Mutations in a nanobody against an I36 family peptidase inhibitor

The target was a peptidase inhibitor of family I36 from Actinoplanes siamensis, or possibly one domain of it.

Target sequence: MERQMRFIKKLAAGLAGTGIVAGAVVTSANPALASNETRAGCPSGYVCLYNTTSYDSGILAKWSSSGAHNLSNVYNDHVIYNNQTDNWIFKVCTGYNGAGCGAAYPQDTAWVLNFTPINSVYVGPS

Starting nanobody, numbered sequentially along the chain: QVQLVESGGGLVQVGGSLRLSCVVSGSIPSIYNIGWYRQAPGKRREMVADINVLDLIFYAGSVKGRFTISRDNAKKTSYLQMNNVKPEDTGVYYCRLVSDNEYWGQGTQVTVSS

The two are predicted to dock like this:
């Protein structure tokens, strides 16, 4: 597939705000998720950025502390994997120090994103 | 509207097998994470198995070798085959799909009895 869907925007935006009460249980609050295992070389509690678009390429960077983490010379498509705990999310940000962040990416998900315009990764609670 | 409906739960004896199904209705992108989670009373909901956007599969250590996740994109269905079940596999099993949004099913109860 030529165009992978890049999940840059997100989330809850479309569904939380719209008064979906029509007898369906709409969105419930996200459950507290357990994550206490290393997956694809990414330790529990971390967001991991891989060298290329494969987990086998090894980890280029990983983060567990809350806040923005600046990138240096990270270009083109990379896998990024959210193996955090406590429903923490990450965002990719076009500026340094967490300026210009896009959508939140939830725990236990992996994405292929183009990092050429990205200069920091924000990690933190949802 | 995207909805996930789990089925196939029930009572199963220790050492037995059970197959869970998650049917996705509505329009979803072709690229998504889909997985199975479980929650026992008083515990956090834990990932059991997941197929990510790269078609890589993860299993919780407690189920590896016993459970198998699969999906059939034509049927918009994910399966969790549970073999050699143990008492600690008891819980409510939830299907999760993450694409441009995050969706959860309502859950199906699995009870493992001796």
């Amino acid at each position: 597939m030529e165009r992978q869907m890049r999940f840059i925007k997100k989330l809850a935006a479309g569904l939380a705000g719209t008064g979906i009460v029509a007898g369906a249980v709409v969105t419930s609050a996200n459950p507290a998720l357990a994550s206490n295992e290393t997956r694809a070389g990414c330790p529990s509690g971390y967001v991991c950025l891989y060298n290329t678009t494969s987990y086998d390429s090894g980890i280029l960077a990983k983060w567990s502390s809350s806040g923005a983490h600046n990138l240096s010379n990270v270009y083109n498509d990379h896998v990024i994997y959210n193996n955090q705990t406590d429903n923490w999310i990450f965002k990719v940000c076009t500026g340094y120090n967490g300026a210009g962040c896009g959508a939140a990416y939830p725990q236990d998900t992996a994405w292929v994103l183009n990092f050429t315009p990205i200069n920091s990764v924000y990690v933190g609670p949802s | 509207q995207v909805q996930l409906v789990e089925s196939g739960g029930g009572l199963v004896q220790v050492g037995g097998s059970l197959r869970l199904s998650c049917v996705v209705s509505g329009s979803i992108p072709s690229i998504y994470n889909i997985g199975w989670y479980r929650q026992a009373p008083g515990k956090r909901r834990e990932m059991v198995a997941d197929i990510n956007v790269l078609d890589l599969i993860f299993y919780a250590g407690s189920v590896k070798g016993r459970f198998t996740i699969s999906r059939d994109n034509a049927k918009k269905t994910s399966y969790l085959q549970m073999n050699n079940v143990k008492p600690e596999d008891t819980g409510v099993y939830y299907c999760r799909l993450v694409s441009d949004n995050e969706y959860w099913g309502q859950g199906t109860q699995v009870t493992v009895s001796s």

All structures and binding effects described here were predicted by computation, and none was measured at the bench.

The first mutant carried p.Asn33Gly in CDR1 of the nanobody. In the starting design, which served as the parent, Asn33 lay against target Thr109 and hydrogen-bonded to the backbone of Ala110. The modelled interface deteriorated sharply, and no reliable binding mode emerged. Glycine has no side chain to make either contact, so the mutation probably removed an anchor on this target strand.

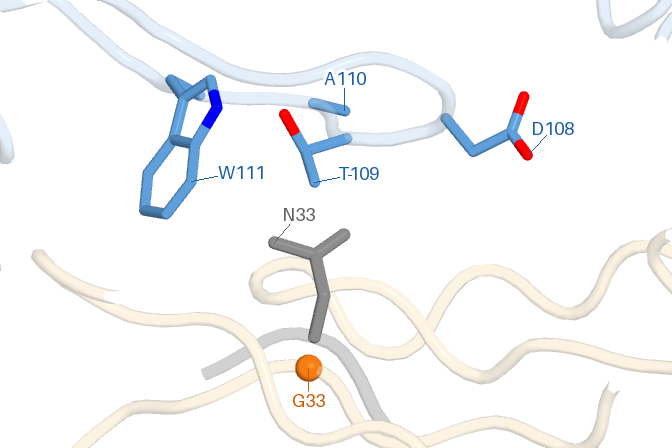
Close-up of p.Asn33Gly near target Thr109 and Ala110, with the old side chain in gray, the new in orange and target residues in blue. Dashes in these pictures mark polar contacts in a single prediction; the text goes by what most predictions agree on, which may be fewer bonds.

In CDR3, p.Ser99Pro replaced a serine that only grazed target Trp111. This was predicted to destabilize the complex severely, leaving its arrangement uncertain. So slight a contact hardly explains the loss; the loop may need a small, adaptable residue here to hold its shape.

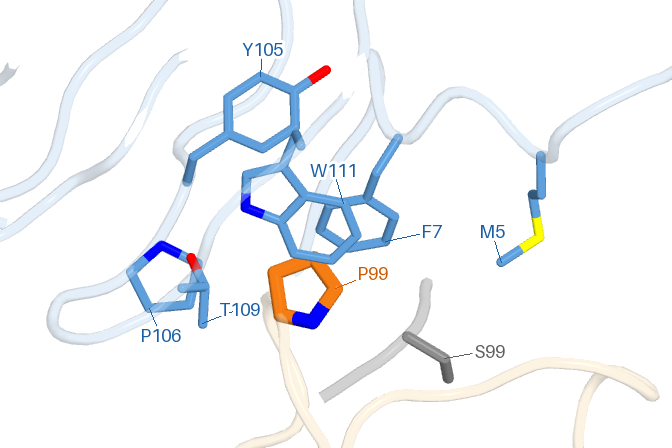
The p.Ser99Pro site with target Pro106, Thr109 and Trp111.

Pro29 in CDR1, changed by p.Pro29Leu, had no persistent contact with the target. The mutant was predicted to bind much worse than the parent. Leucine found no lasting partner either, but the nanobody shifted and its Phe58 lost contact with target Tyr55. The effect was presumably indirect, with proline's ring helping to set the course of CDR1.

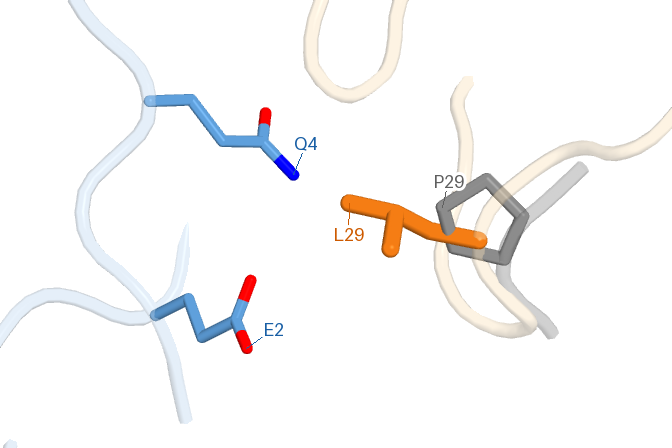
The p.Pro29Leu site beside target Glu2 and Gln4.

Next, p.Glu102Pro altered a CDR3 residue that brushed target Asn30 and Pro106. The modelled interface deteriorated. The new proline packed against Pro106 and, as the nanobody moved, its Arg96 gained a hydrogen bond to the backbone of target Asp108. However, nanobody Asn33 lost its bond to the Ala110 backbone, which may have outweighed both gains.

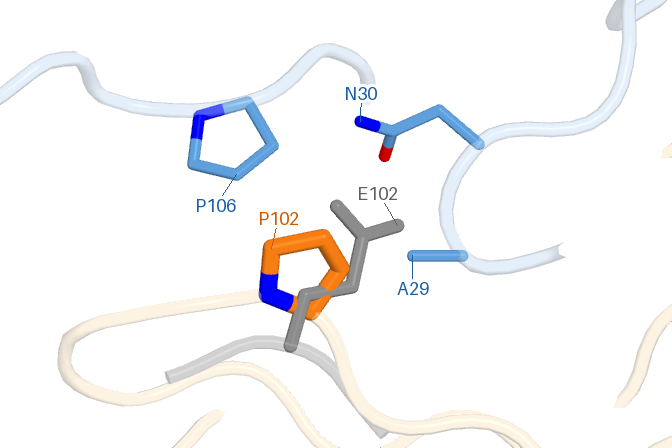
View of p.Glu102Pro with target Ala29, Asn30 and Pro106.

The mutation p.Arg96Phe exchanged a CDR3 arginine that hydrogen-bonded to the backbone of target Gln107. A large destabilization of the complex was predicted, with no dependable placement of the nanobody. Phenylalanine cannot donate that bond, and it also lacks a positive charge, which may matter close to target Asp108.

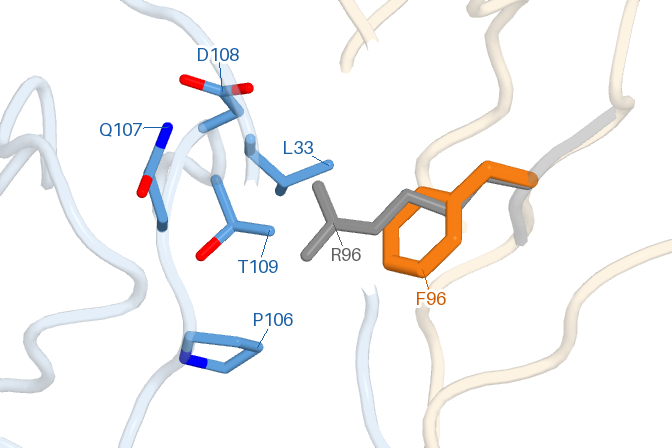
Position of p.Arg96Phe relative to target Pro106, Gln107 and Asp108.

With p.Ser99Ile, the CDR3 serine at the edge of target Trp111 gave way to a branched hydrophobic residue. Predicted binding was far worse, and the model could not settle on a complex. Since isoleucine and proline are both larger and less polar than serine and both restrict the backbone, the serine probably mattered more to the loop than to any direct contact.

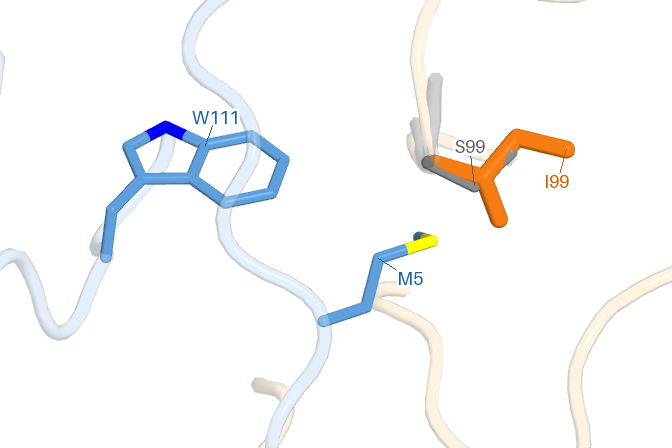
The p.Ser99Ile site with target Met5 and Trp111.

In CDR2, p.Phe58Asn removed a ring that rested on target Arg39, Ala40, Tyr55 and Tyr81. The modelled interface deteriorated greatly, to the point that no pose could be trusted. A short polar amide is probably a poor partner for a patch made of aromatic rings, a methyl group and the aliphatic stem of an arginine.

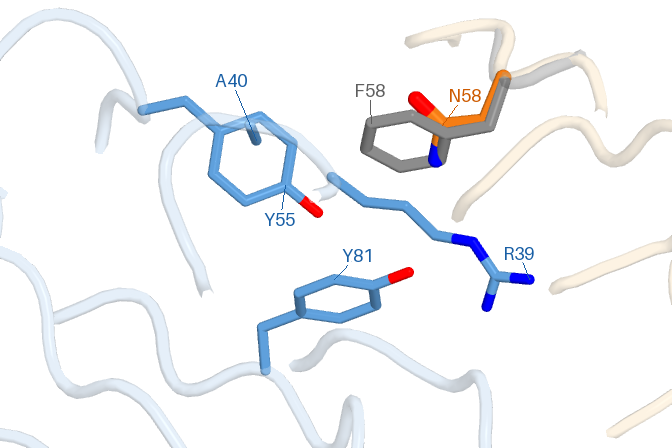
View of p.Phe58Asn among target Arg39, Ala40, Tyr55 and Tyr81.

Another mutant, p.Arg96Tyr, put a phenol in place of the CDR3 arginine bonded to the target Gln107 backbone. It was predicted to bind far worse and gave no credible docking. Tyrosine can donate a hydrogen bond, but its rigid, neutral side chain apparently could not substitute for arginine's flexible reach and charge.

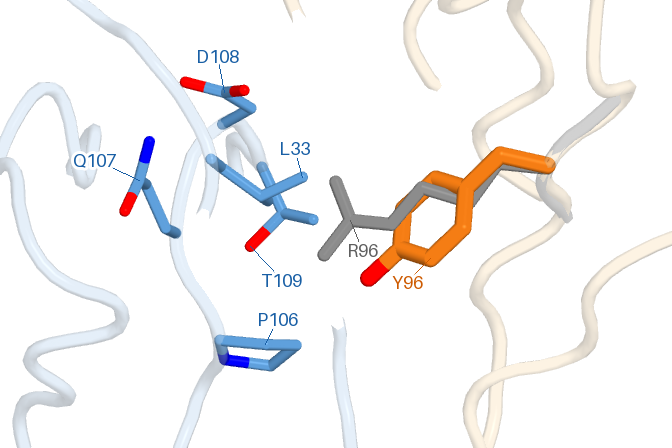
The p.Arg96Tyr site with target Pro106, Gln107 and Asp108.

The mutation p.Pro29Val returned to the CDR1 proline, which had no steady partner on the target. It was predicted to destabilize the complex, though less than leucine had. Valine made no stable contact, the pose moved, and nanobody Val53 came off target Trp111. Both replacements thus disturbed contacts elsewhere, consistent with a structural role for the proline.

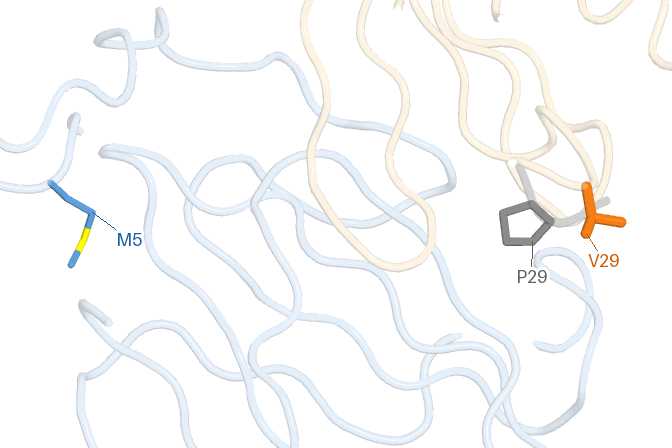
View of p.Pro29Val near target Met5.

In p.Arg96Met, the CDR3 hydrogen bond donor to target Gln107 became a flexible, nonpolar side chain. The modelled interface deteriorated badly, and the binding mode was left unresolved. Methionine retains much of arginine's length, so the three substitutions together suggested that the charged guanidinium group was what counted.

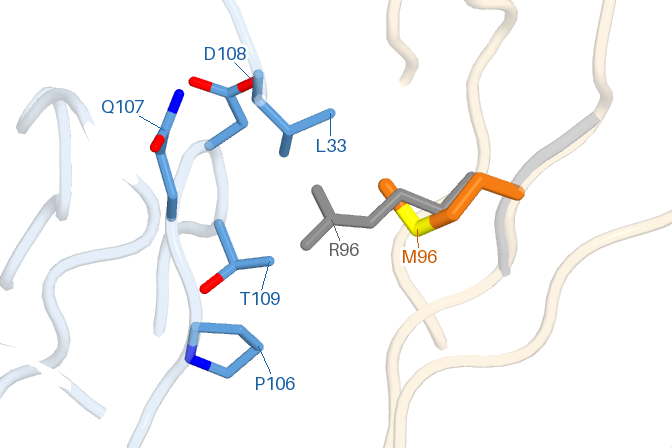
Position of p.Arg96Met beside target Pro106, Gln107 and Asp108.

Ile31 in CDR1 made no consistent contact with the target and was replaced in p.Ile31Gln. This mutant was predicted to bind much better, and it became the parent. Gln31 packed against target Trp111 and Val112 and hydrogen-bonded to the Val112 backbone. In the adjusted pose, nanobody Val53 gained contact with target Ala110, while Phe58 left target Tyr55. Glutamine's longer reach and amide tip likely provided a second anchor on the strand already held by Asn33.

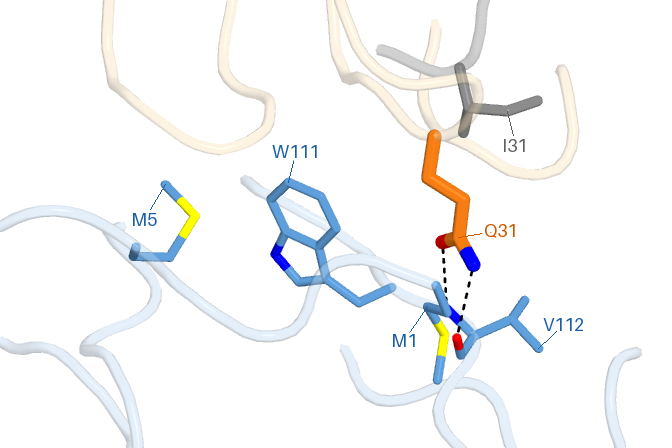
The p.Ile31Gln site with target Trp111 and Val112.

On this background, p.Phe58Val shortened the CDR2 residue that now touched target Arg39, Ala40 and Tyr81. The modelled interface improved, and the mutation was carried forward. Valine kept only the Arg39 contact, but the nanobody shifted so that its Leu56 took over Ala40 and Tyr81. A smaller side chain that was still hydrophobic, unlike the earlier asparagine, may have let CDR2 seat more comfortably, although the two were tried on different parents.

The improvement came despite apparent costs. Nanobody Asp50 moved close to the like-charged target Asp108. In the framework, Tyr37 lost its packing on target Leu33, Arg44 its salt bridge to Asp86, and Arg45 its main-chain hydrogen bond to Ala34, which suggested that these contacts were dispensable.

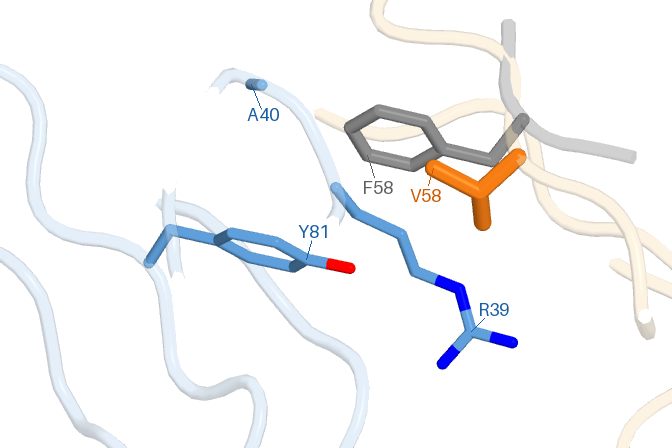
View of p.Phe58Val with target Arg39, Ala40 and Tyr81.

The CDR2 mutation p.Leu54Tyr enlarged a residue nestled among target Thr53, Tyr55, Val79 and Val112. Predicted binding was essentially unchanged, and the parent was kept. Tyrosine touched only Val112, and in the shifted pose nanobody Gln31 lost its packing on that residue and Val53 lost a backbone hydrogen bond to target Tyr55. Meanwhile, the framework regained contacts with target Pro31, Ala32 and Leu33, and nanobody Asp50 moved away from target Asp108. Gains and losses seem to have cancelled.

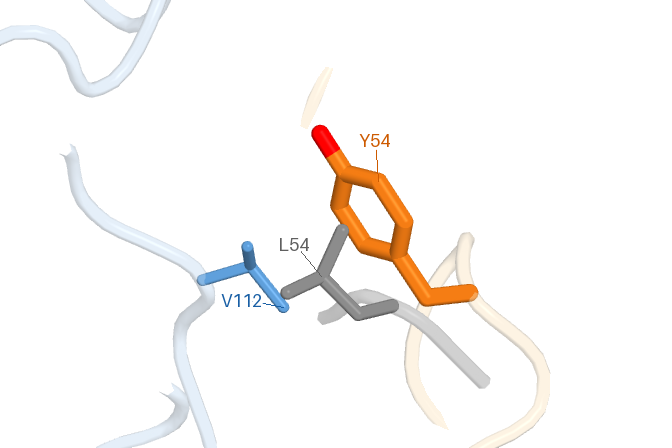
The p.Leu54Tyr site beside target Val112.

Nearby, p.Leu56Tyr replaced the CDR2 leucine lying on target Ala40, Tyr55 and Tyr81. The prediction was a strong destabilization of the complex. Tyrosine contacted target Ser54 and Tyr55 and gave up the other two. The nanobody rearranged much as in the previous mutant, gaining framework contacts while losing the Gln31 packing and the Val53 hydrogen bond. The ring was probably too bulky for leucine's place, and with Val58 already short, Ala40 and Tyr81 lost the cover Leu56 had supplied.

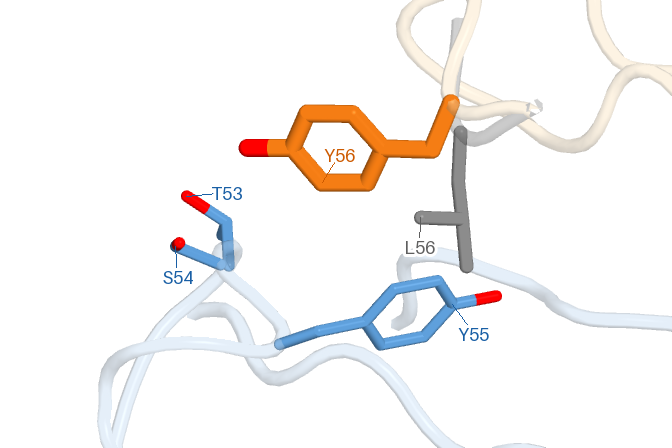
View of p.Leu56Tyr with target Thr53, Ser54 and Tyr55.

Asn52 in CDR2 had hydrogen-bonded to target Tyr55 in the starting design, but in the current parent it only skimmed Tyr55, Tyr81, Asp108, Thr109 and Ala110. With p.Asn52Leu the modelled interface improved, and this mutant became the parent. Leu52 packed against target Tyr81, Thr109 and Ala110, while nanobody Leu56 relinquished Tyr81. An amide with no good hydrogen bond partner had given way to a hydrophobic group of similar size, which likely filled the space better.

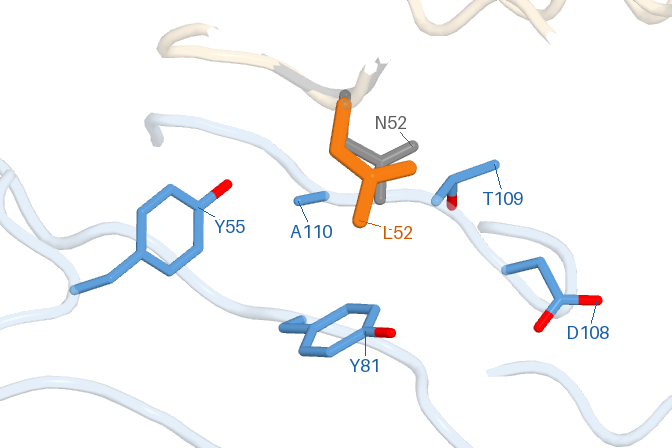
The p.Asn52Leu site among target Tyr55, Tyr81, Thr109 and Ala110.

The mutation p.Asp50Lys reversed the charge of the CDR2 aspartate that sat near target Asp108. The mutant was predicted to bind worse. Lysine did pack against Asp108 and form a salt bridge, and nanobody Leu56 regained target Tyr81. Yet the pose shifted, breaking the contact of nanobody Met47 with Asp108 and the backbone hydrogen bond from nanobody Tyr59 to target Arg39. Accommodating the longer side chain may have cost more than the ion pair returned.

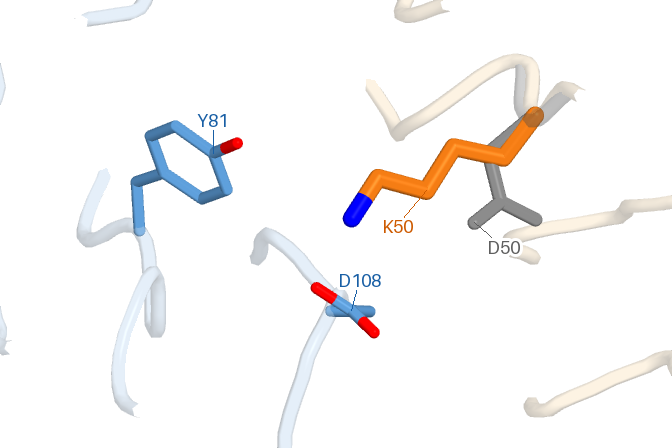
View of p.Asp50Lys with target Tyr81 and Asp108.

In p.Leu56Glu, an acidic residue replaced the CDR2 leucine touching target Ala40 and Tyr55. The modelled interface neither improved nor deteriorated appreciably, so the parent stayed. Glutamate kept both contacts, and nanobody Tyr37, Met47 and Leu52 added packing on target Asp108, Arg39 and Tyr55, respectively. Set beside the tyrosine result, this suggested that shape mattered more than polarity at position 56.

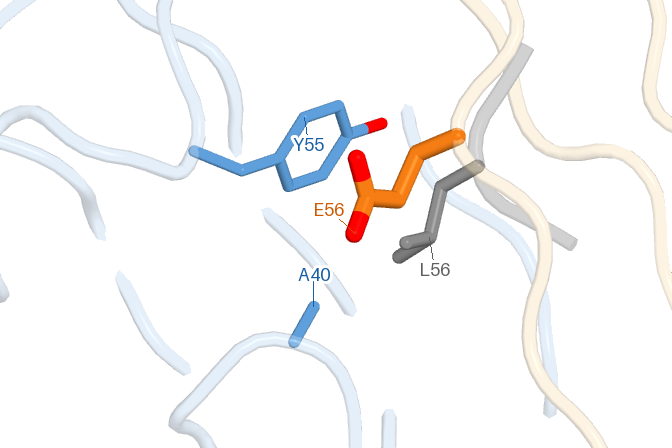
The p.Leu56Glu site with target Ala40 and Tyr55.

The best design of the run was p.Ile31Gln/p.Asn52Leu/p.Phe58Val. It was predicted to bind far better than the starting nanobody, and its interface was modelled with confidence.

Final sequence: QVQLVESGGGLVQVGGSLRLSCVVSGSIPSQYNIGWYRQAPGKRREMVADILVLDLIVYAGSVKGRFTISRDNAKKTSYLQMNNVKPEDTGVYYCRLVSDNEYWGQGTQVTVSS

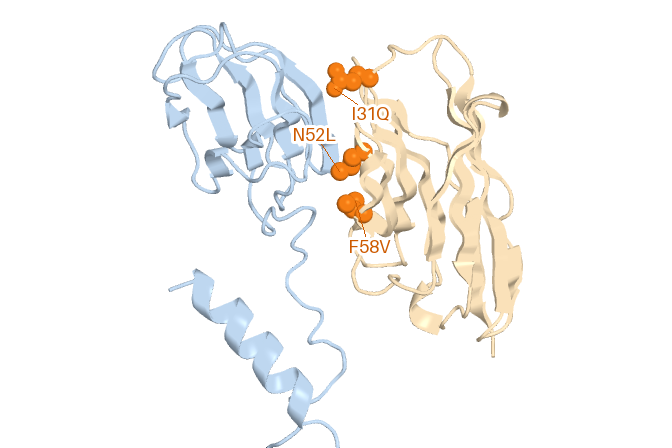
The whole final complex, with the target in pale blue, the nanobody in pale orange and the mutated side chains as orange spheres.

Overall, the predictions favored a binder that hydrogen-bonded to the target backbone from Gln107 to Val112. That meant amide side chains at nanobody positions 31 and 33, reaching Val112 and Ala110, and arginine at 96, reaching Gln107. Alongside these, nanobody Val53 and Val98 packed on target Trp111, and Tyr37 hydrogen-bonded to target Asp108. In CDR2, the preference was for compact hydrophobic residues: leucine at 52 against target Tyr81 and Ala110, and valine at 58 against Arg39. Position 54 tolerated leucine or tyrosine, and position 56 leucine or glutamate.

The models argued against stripping the side chain from nanobody Asn33, replacing Arg96 with a neutral residue, or placing a bulky ring at 56 or a small polar residue at 58. They also favored leaving Pro29 and Ser99 alone, despite their scant contact with the target, and keeping proline out of position 102. Even a new salt bridge to target Asp108, from lysine at 50, brought no predicted benefit when it came with the loss of neighboring contacts.